# Designing a minibinder for a Geodermatophilus RimJ/RimL family protein N-acetyltransferase

Target sequence: MLTARDGAVRIRPVGPGDADLYLALRGNPGTMRDLGGPLPPDRIRAGHAREVAETAAGRAQIVVAEVSTPAGWVPAGNVSLVGSPPAAAEIEWLVLPQHRGRGVARTAVRLLLGLPGAAERWGRVEALPSVGNTASNRLCASLGFTDRGEVDVDFAGRSFRCRRWELDLRAQVPQ

Starting binder: MNLLLYNFAEKLKEKYKNPEKVAKALKEVSNGSDSAYWAFVDVIDDSKELSDEEKKEFKKELKKAYEKLQ

Computed backbone of the complex, before any changes:
């Protein structure tokens, strides 16, 4: 699994030591507002372990976004890129509240999608932020995703109105 | 939390009651990854229609069937 950096933001593969980051992200009501609410700790720990294993095996690209501070690099969020049947790859991201508003997610998503082999591996990528998540919708637009309209997605017994954003990584080939 | 993957797993649960058929369908979409299998496990855990014992038994049989497949 590869790493990458742009200025004060870097990405690295998720590892066994990231359980506390996962708990802080997925246990937070504000962070999970558009994802069915916060998850219980045991479910978060199980999900973390699964994502570490999938990433270590090369079956998913799940990374931690870190930010540079005077005390060193600290975990700030995570970005997940996985195959999502029936045919699309799906990308999602979460950033800790104290690290929002500084382009961490945008930079981390861009770095992940730009890793060697990402276009060949994943091809066409979708993101499904809720329509009310202004920051995530702006991120998709800024990274060149195409707006494919609104869709209702059933998740965890609830229905969420999302905007479907699509990016064809193979069409992003450099000159 | 992959919304498309979870939604796919929900539809699969509605379509099949047999753990062996579910395991086959999950392997067919896996492309070498267990993400769809784990999404299905989350769907089972979230079910309001299944008792705790039914969830446990289904997951046990699903795991067994899934691990037999290449």
């Amino acid at each position: 699994m590869l790493t990458a950096r742009d200025g004060a933001v870097r990405i690295r593969p998720v590892g066994p030591g990231d359980a506390d980051l996962y708990l802080a992200l997925r246990g937070n009501p504000g962070t999970m507002r558009d994802l069915g609410g916060p998850l219980p700790p045991d479910r978060i720990r199980a999900g973390h372990a699964r994502e570490v294993a999938e990433t270590a095996a090369g079956r998913a690209q799940i990374v931690v976004a870190e930010v540079s501070t005077p005390a060193g690099w600290v975990p700030a969020g995570n970005v997940s890129l996985v195959g999502s049947p029936p045919a699309a790859a799906e990308i999602e991201w979460l950033v800790l509240p104290q690290h929002r508003g500084r382009g961490v997610a945008r930079t981390a998503v861009r770095l992940l999608l730009g890793l060697p082999g990402a276009a060949e591996r994943w091809g066409r990528v979708e993101a499904l932020p809720s329509v009310g998540n202004t920051a995530s919708n702006r991120l998709c637009a800024s990274l060149g995703f195409t707006d494919r309209g609104e869709v209702d997605v059933d998740f965890a017994g609830r229905s969420f109105r999302c905007r479907r954003w699509e990016l064809d990584l193979r069409a992003q080939v450099p000159q | 939390m992959n919304l498309l993957l979870y939604n796919f797993a929900e539809k699969l649960k509605e379509k099949y009651k047999n753990p062996e058929k579910v395991a086959k369908a999950l392997k067919e979409v896996s492309n070498g990854s267990d993400s769809a299998y784990w999404a299905f496990v989350d769907v089972i855990d979230d079910s309001k229609e299944l008792s705790d014992e039914e969830k446990k038994e289904f997951k046990k049989e699903l795991k067994k069937a899934y691990e037999k497949l290449q």

Every structure and outcome here came from computation, and none was checked by experiment.

## Candidate 1

We begin with two swaps in the binder, p.Leu3Ser and p.Val29Ile. Leu3, in the first helix, had packed against target Leu35 and Phe155, its backbone hydrogen-bonding to target Glu90. Val29, in the second helix, had rested on target Pro85.

Predicted affinity decreased sharply, and no reliable pose emerged. Small, polar serine probably could not replace leucine's hydrophobic contact, though the isoleucine may also have contributed.

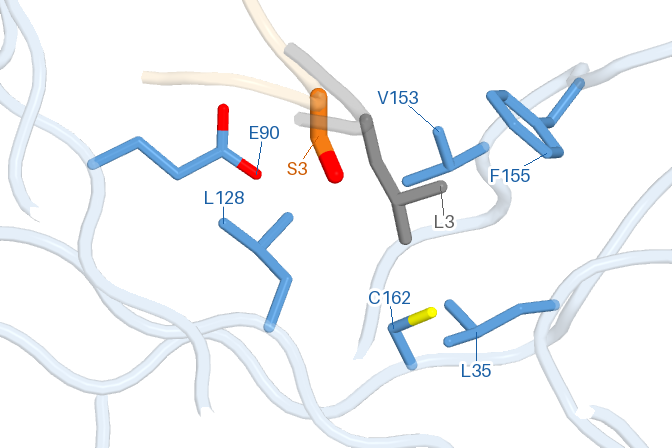
Binder p.Leu3Ser, overlaid on the parent pose near target Leu35, Glu90 and Phe155, with the old side chain gray, the new one orange and target residues blue. Dashes in these pictures mark polar contacts in a single prediction; the text counts only contacts that most of the models share.

## Candidate 2

Next came p.Tyr6Asn and p.Ser33Gln. Binder Tyr6 had lain against target Phe155 and Ala156, while loop residue Ser33 had hydrogen-bonded to target Glu54 and touched Arg59.

The modelled interface deteriorated. Asn6 kept only the Phe155 contact, and Gln33 bonded instead to the backbone of target Gly83. Neighboring binder residues Gly32 and Asp34 lost their backbone bonds to the target, so both a missing ring and a disturbed loop were plausible causes.

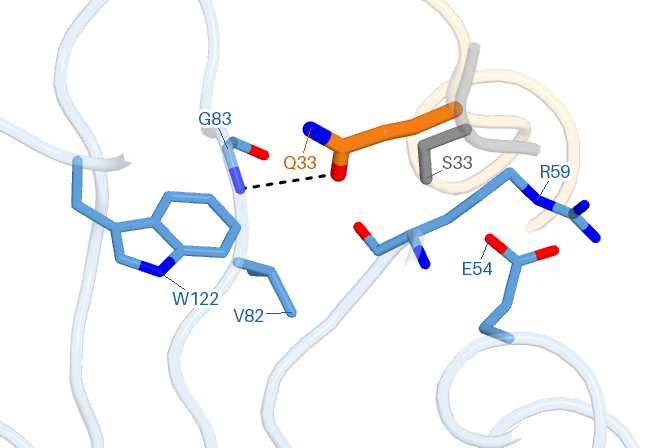
Binder p.Ser33Gln beside target Glu54, Arg59 and Gly83.

## Candidate 3

This candidate combined p.Asn7Phe with p.Asp46Gln. Binder Asn7 had only grazed target Asp154, whereas Asp46, in the third helix, had formed a salt bridge with target Arg43.

Predicted binding was greatly reduced, and the binder could not be placed with confidence. Neutral glutamine cannot form that salt bridge, and a bulky phenylalanine may have crowded the first helix.

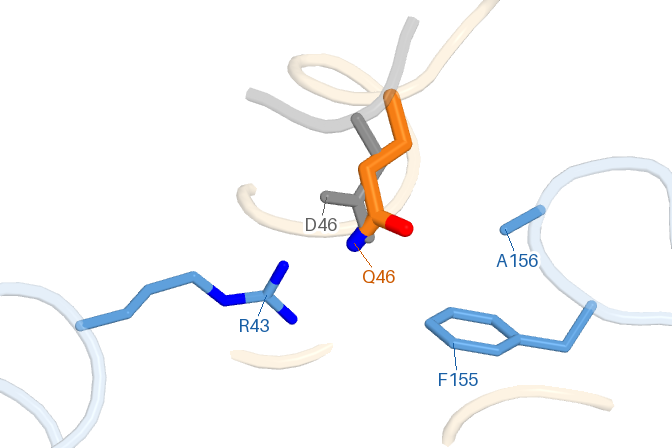
Binder p.Asp46Gln near target Arg43, Phe155 and Ala156.

## Candidate 4

Now consider two adjacent loop swaps, p.Asn31Val and p.Gly32His. Binder Asn31 had no lasting contact, but the Gly32 backbone had hydrogen-bonded to target Arg59.

Predicted affinity decreased, and the pose became uncertain. Glycine and asparagine tolerate backbone angles that other residues resist, so the loop may have needed that freedom.

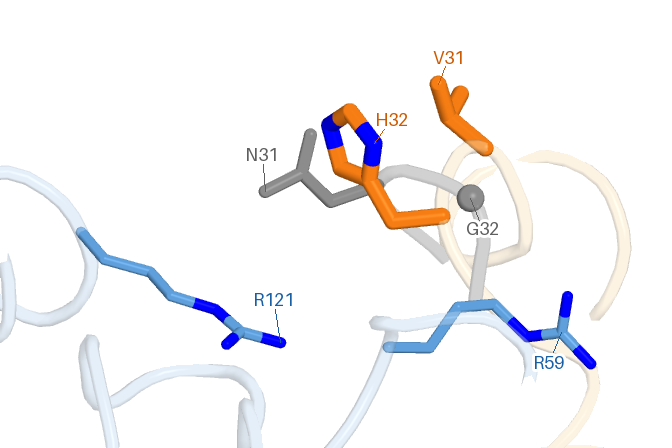
Binder p.Gly32His and p.Asn31Val near target Arg59 and Arg121.

## Candidate 5

Here the swaps were p.Asn7Ser and p.Ser35Arg. Binder Asn7 had been at the fringe of target Asp154, and Ser35, in the third helix, had scarcely reached target Glu54.

The modelled interface improved, and this became the parent sequence. Arg35 formed a salt bridge with target Glu54, hydrogen-bonded to the backbones of Arg59 and Gly83, and packed against Val82. Binder Asp34 lost both its bond to Glu54 and its unfavorable closeness to that acid. Ser7 merely brushed target Val153, so the long, positively charged arginine seemed the likelier contributor, although it was never tested alone.

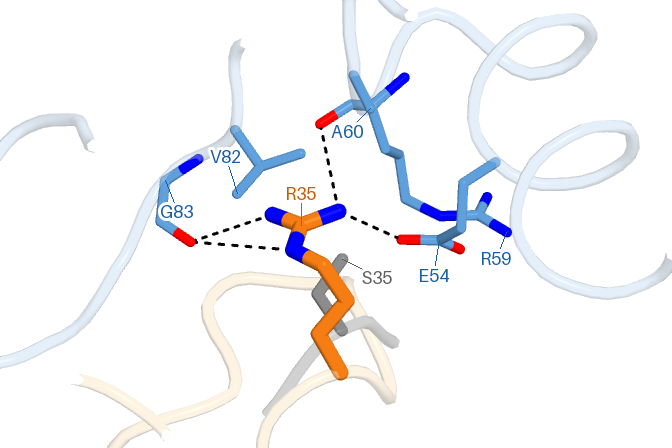
Binder p.Ser35Arg among target Glu54, Arg59, Val82 and Gly83.

## Candidate 6

Two third-helix swaps followed, p.Trp38Tyr and p.Asp46Trp. Binder Trp38 had leaned on target Arg50, and Asp46 had paired with target Arg43.

The result was a large decrease in predicted affinity. Tyr38 still met Arg50, but Trp46 gave up the salt bridge and settled against target Phe155 and Ala156. Binder Tyr6 lost a hydrogen bond to the Ala156 backbone, suggesting that the tryptophan intruded on its site. Both candidates lacking Asp46 had now fared poorly, each alongside another swap.

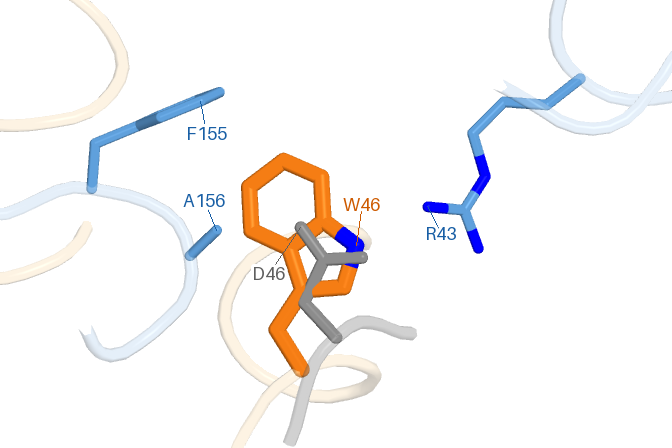
Binder p.Asp46Trp near target Arg43, Phe155 and Ala156.

## Candidate 7

The next pair was p.Glu10Val and p.Asp34Lys. Binder Glu10 had pressed against target Asp154, acid against acid, while Asp34 had only a faint contact with target Glu54.

Predicted binding was reduced, and the binder adopted a different pose. Val10 made no steady contact. Lys34 formed a salt bridge with target Glu54, bonded to the Arg59 backbone and touched Val82, but also sat near the positive charge of Arg59. Notice that these were largely the partners of binder Arg35 in the parent sequence, so the lysine may have competed for an occupied site.

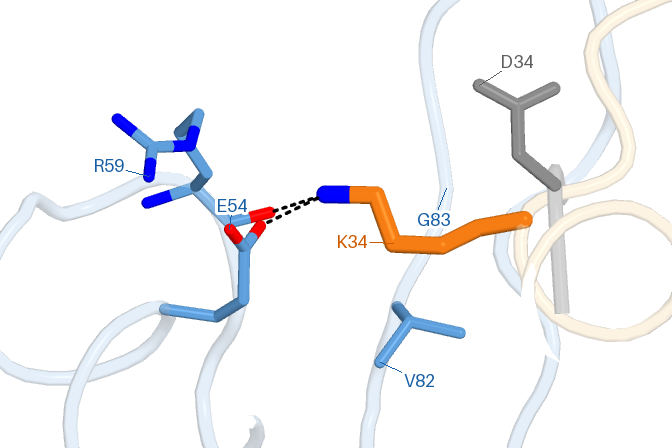
Binder p.Asp34Lys near target Glu54, Arg59 and Val82, with the old binder overlaid on the new pose.

## Candidate 8

Three swaps arrived together: p.Glu10Ser, p.Phe40Tyr and p.Ser47Leu. Binder Glu10 had faced the like charge of target Asp154, while Phe40 and Ser47 had no regular target partners.

Predicted affinity increased, and all three entered the parent sequence. Ser10 lightly touched Asp154, and Tyr40 and Leu47 stayed off the interface. Binder Leu3 gained packing on target Val153, and Tyr6 a hydrogen bond to the backbone of target Gly157, although binder Glu14 now approached Asp154. Relief of repulsion at position 10 may have let the helix settle. Valine had also removed that charge, but it was nonpolar and came with a lysine swap and a changed pose.

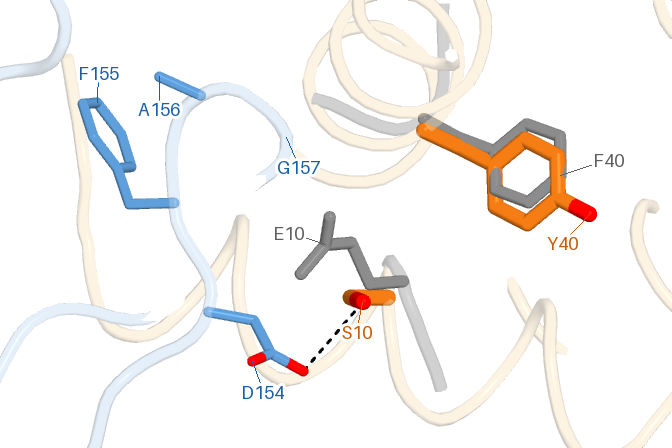
Binder p.Glu10Ser and p.Phe40Tyr, shown with target Asp154, Phe155, Ala156 and Gly157.

## Candidate 9

Then came p.Tyr6Phe, p.Glu14Asp and p.Asp42Pro. Binder Tyr6 had packed along target Asp154 to Ala156 and hydrogen-bonded to the backbones of Ala156 and Gly157. Glu14 had been near target Asp154, and Asp42 had formed a salt bridge with target Arg43.

The modelled interface deteriorated severely, leaving no trustworthy pose. Phenylalanine lacks tyrosine's hydrogen-bonding hydroxyl, aspartate retained the negative charge, and proline removed a charge partner while probably straining the third helix. Their shares could not be separated.

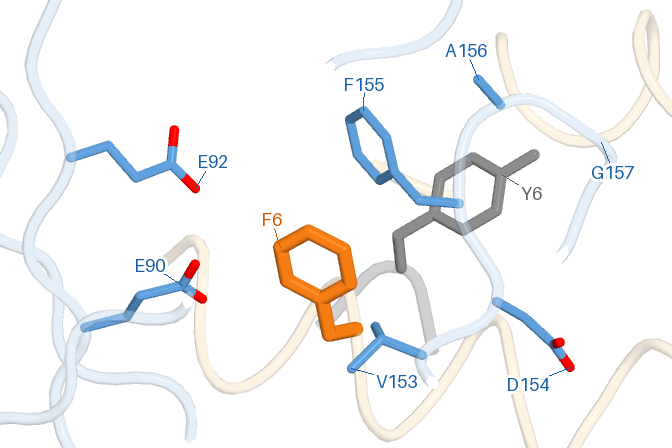
Binder p.Tyr6Phe, overlaid on the parent pose beside target Asp154, Phe155, Ala156 and Gly157.

## Candidate 10

Both p.Leu3Ile and p.Glu14Lys fell in the first helix. Binder Leu3 had packed on target Val153 and Phe155, with backbone bonds to Glu90 and Glu92. Binder Glu14 had sat close to the similarly charged target Asp154.

Predicted binding was improved, making this the parent sequence. Ile3 kept those contacts and added target Leu128. Lys14 formed a salt bridge with Asp154, and binder Ser10 now packed against that residue too. Turning repulsion into attraction and filling the hydrophobic patch more fully could both have helped.

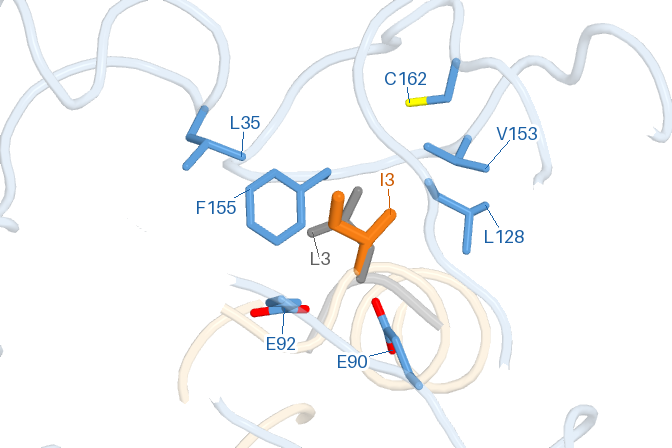
Binder p.Leu3Ile among target Glu90, Glu92, Leu128, Val153 and Phe155.

## Candidate 11

Take p.Leu5Glu and p.Ala65Ile next. The backbone of binder Leu5 had hydrogen-bonded to target Ser84, while Ala65, in the fourth helix, had no persistent target contact.

Predicted affinity fell steeply, with no dependable placement of the binder. The contacts did not explain this, since glutamate could offer the same backbone bond. Either swap might have upset the binder's own packing.

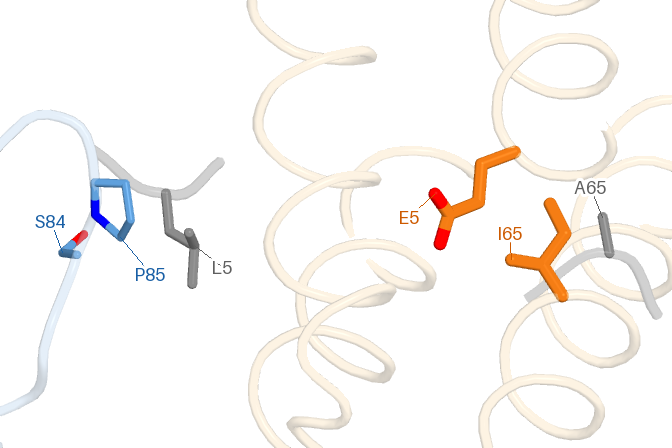
Binder p.Leu5Glu and p.Ala65Ile, overlaid on the parent pose with target Ser84 and Pro85.

## Candidate 12

Near the binder's amino terminus came p.Asn2Leu and p.Leu4Lys. Asn2 had made a backbone bond to target Glu92. Leu4 had packed against target Glu90, Glu126 and Leu128, with a backbone bond to Glu90.

The modelled interface deteriorated. Leu2 packed on target Val82, Glu90 and Glu92 but lacked the backbone bond. Lys4 gained a salt bridge with target Glu126 and a bond to the Ala88 backbone. Meanwhile, binder Met1 lost target Met32 and Leu35, and Val29 lost target Pro85. The new contacts apparently did not repay the disruption around them.

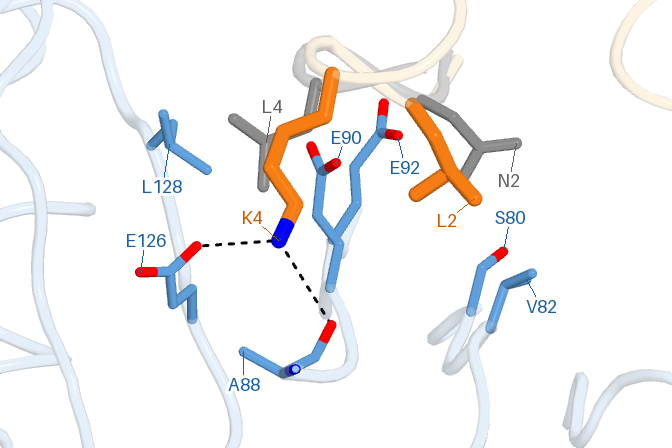
Binder p.Leu4Lys and p.Asn2Leu near target Ala88, Glu90, Glu92, Glu126 and Leu128.

## Candidate 13

This candidate carried p.Tyr16Leu, p.Asp42Trp and p.Glu57Lys. Of the original binder residues, only Asp42 had engaged the target, through packing and a salt bridge with Arg43.

Predicted binding was reduced. Trp42 packed on target Leu39 and Arg43, while Leu16 and Lys57 remained out of contact. Binder Met1 lost packing and Asn2 its backbone bond. The ring probably made a poor substitute for the charge pair.

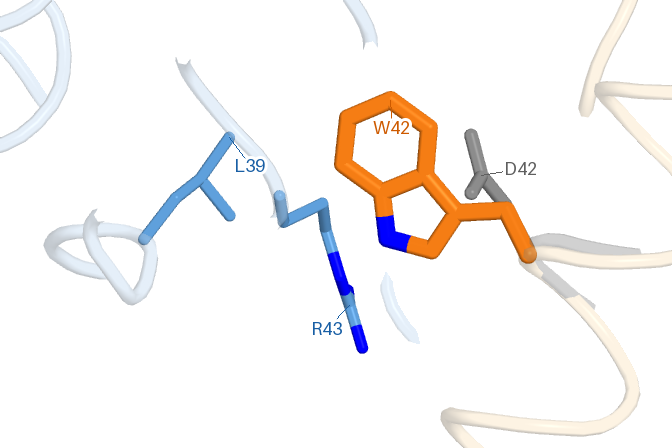
Binder p.Asp42Trp beside target Leu39 and Arg43.

## Candidate 14

Here p.Ser30Asp accompanied p.Asp42Trp. Binder Ser30, in the second helix, had no stable target contact, and Asp42 had paired with target Arg43.

Predicted affinity decreased by a wide margin. Trp42 touched only Arg43, and Asp30 found no partner. Binder Asp34 moved near the like charge of target Glu54, while Met1, Asn2 and Leu4 each lost a contact. Losing the salt bridge likely mattered, but did not by itself explain the larger drop.

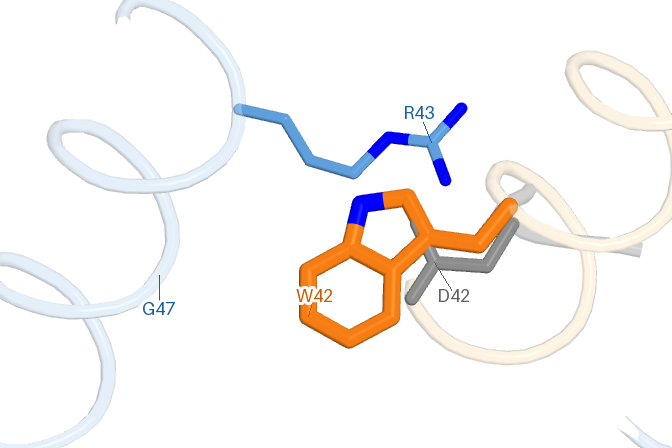
Binder p.Asp42Trp near target Arg43 and Gly47.

## Candidate 15

Now p.Leu4Lys was paired with p.Asp42Trp. In the parent sequence, Leu4 had nestled against target Glu90, Glu126 and Leu128, and Asp42 had bridged to target Arg43.

The modelled interface deteriorated. Lys4 again reached Glu126 and the backbone of target Ala88, and Trp42 packed on Arg43 without a salt bridge. Binder Asn2 gained packing but lost its backbone bond, Met1 lost target Leu35, and Tyr6 lost its bond to target Ala156. As before, the lysine's extra bonds seemed unable to offset losses elsewhere.

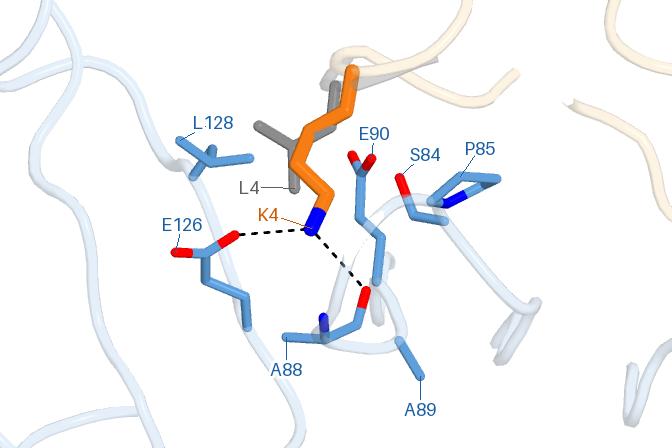
Binder p.Leu4Lys among target Ala88, Glu90, Glu126 and Leu128.

## What this target wanted

Candidate 10 was the best overall, with a confident modelled interface and predicted binding far better than at the start. It carried p.Leu3Ile, p.Asn7Ser, p.Glu10Ser, p.Glu14Lys, p.Ser35Arg, p.Phe40Tyr and p.Ser47Leu.

Final binder: MNILLYSFASKLKKKYKNPEKVAKALKEVSNGSDRAYWAYVDVIDDLKELSDEEKKEFKKELKKAYEKLQ

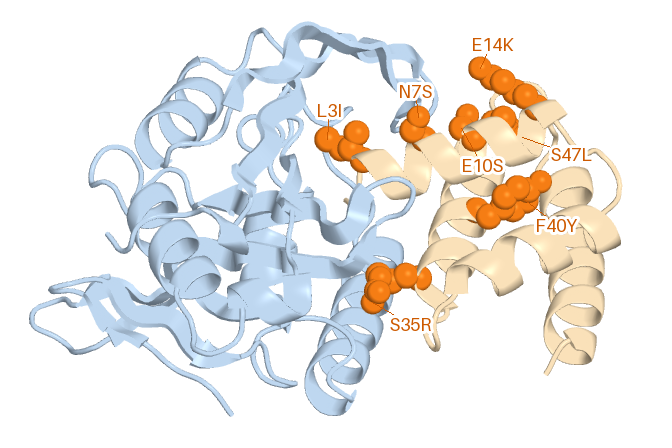
The final complex, with the target pale blue, the binder pale orange and side chains differing from the start as orange spheres.

So what did the predictions favor? At the binder's amino terminus, they favored hydrophobic side chains: Met1 on target Met32 and Leu35, Ile3 on target Leu128, Val153 and Phe155, and Leu4 beside Leu128. Backbone bonds from binder positions 2 to 5 reached target Glu90, Glu92 and Ser84. Binder Tyr6 supplied both a ring and hydrogen bonding along target residues 154 to 157.

Elsewhere, they favored complementary charge. Target Asp154 suited a small polar residue at binder position 10 and lysine at 14. Target Glu54 suited arginine at 35, supported by the Gly32 and Ser33 loop. Target Arg43 suited aspartates at 42 and 46, while binder Trp38 rested on target Arg50.

The models argued against acids facing target Asp154, serine at binder position 3, lysine at 4 or 34, larger residues at 32 and 33, and replacing Tyr6 or either Arg43 partner. Because every candidate combined swaps, each of these preferences remained an inference.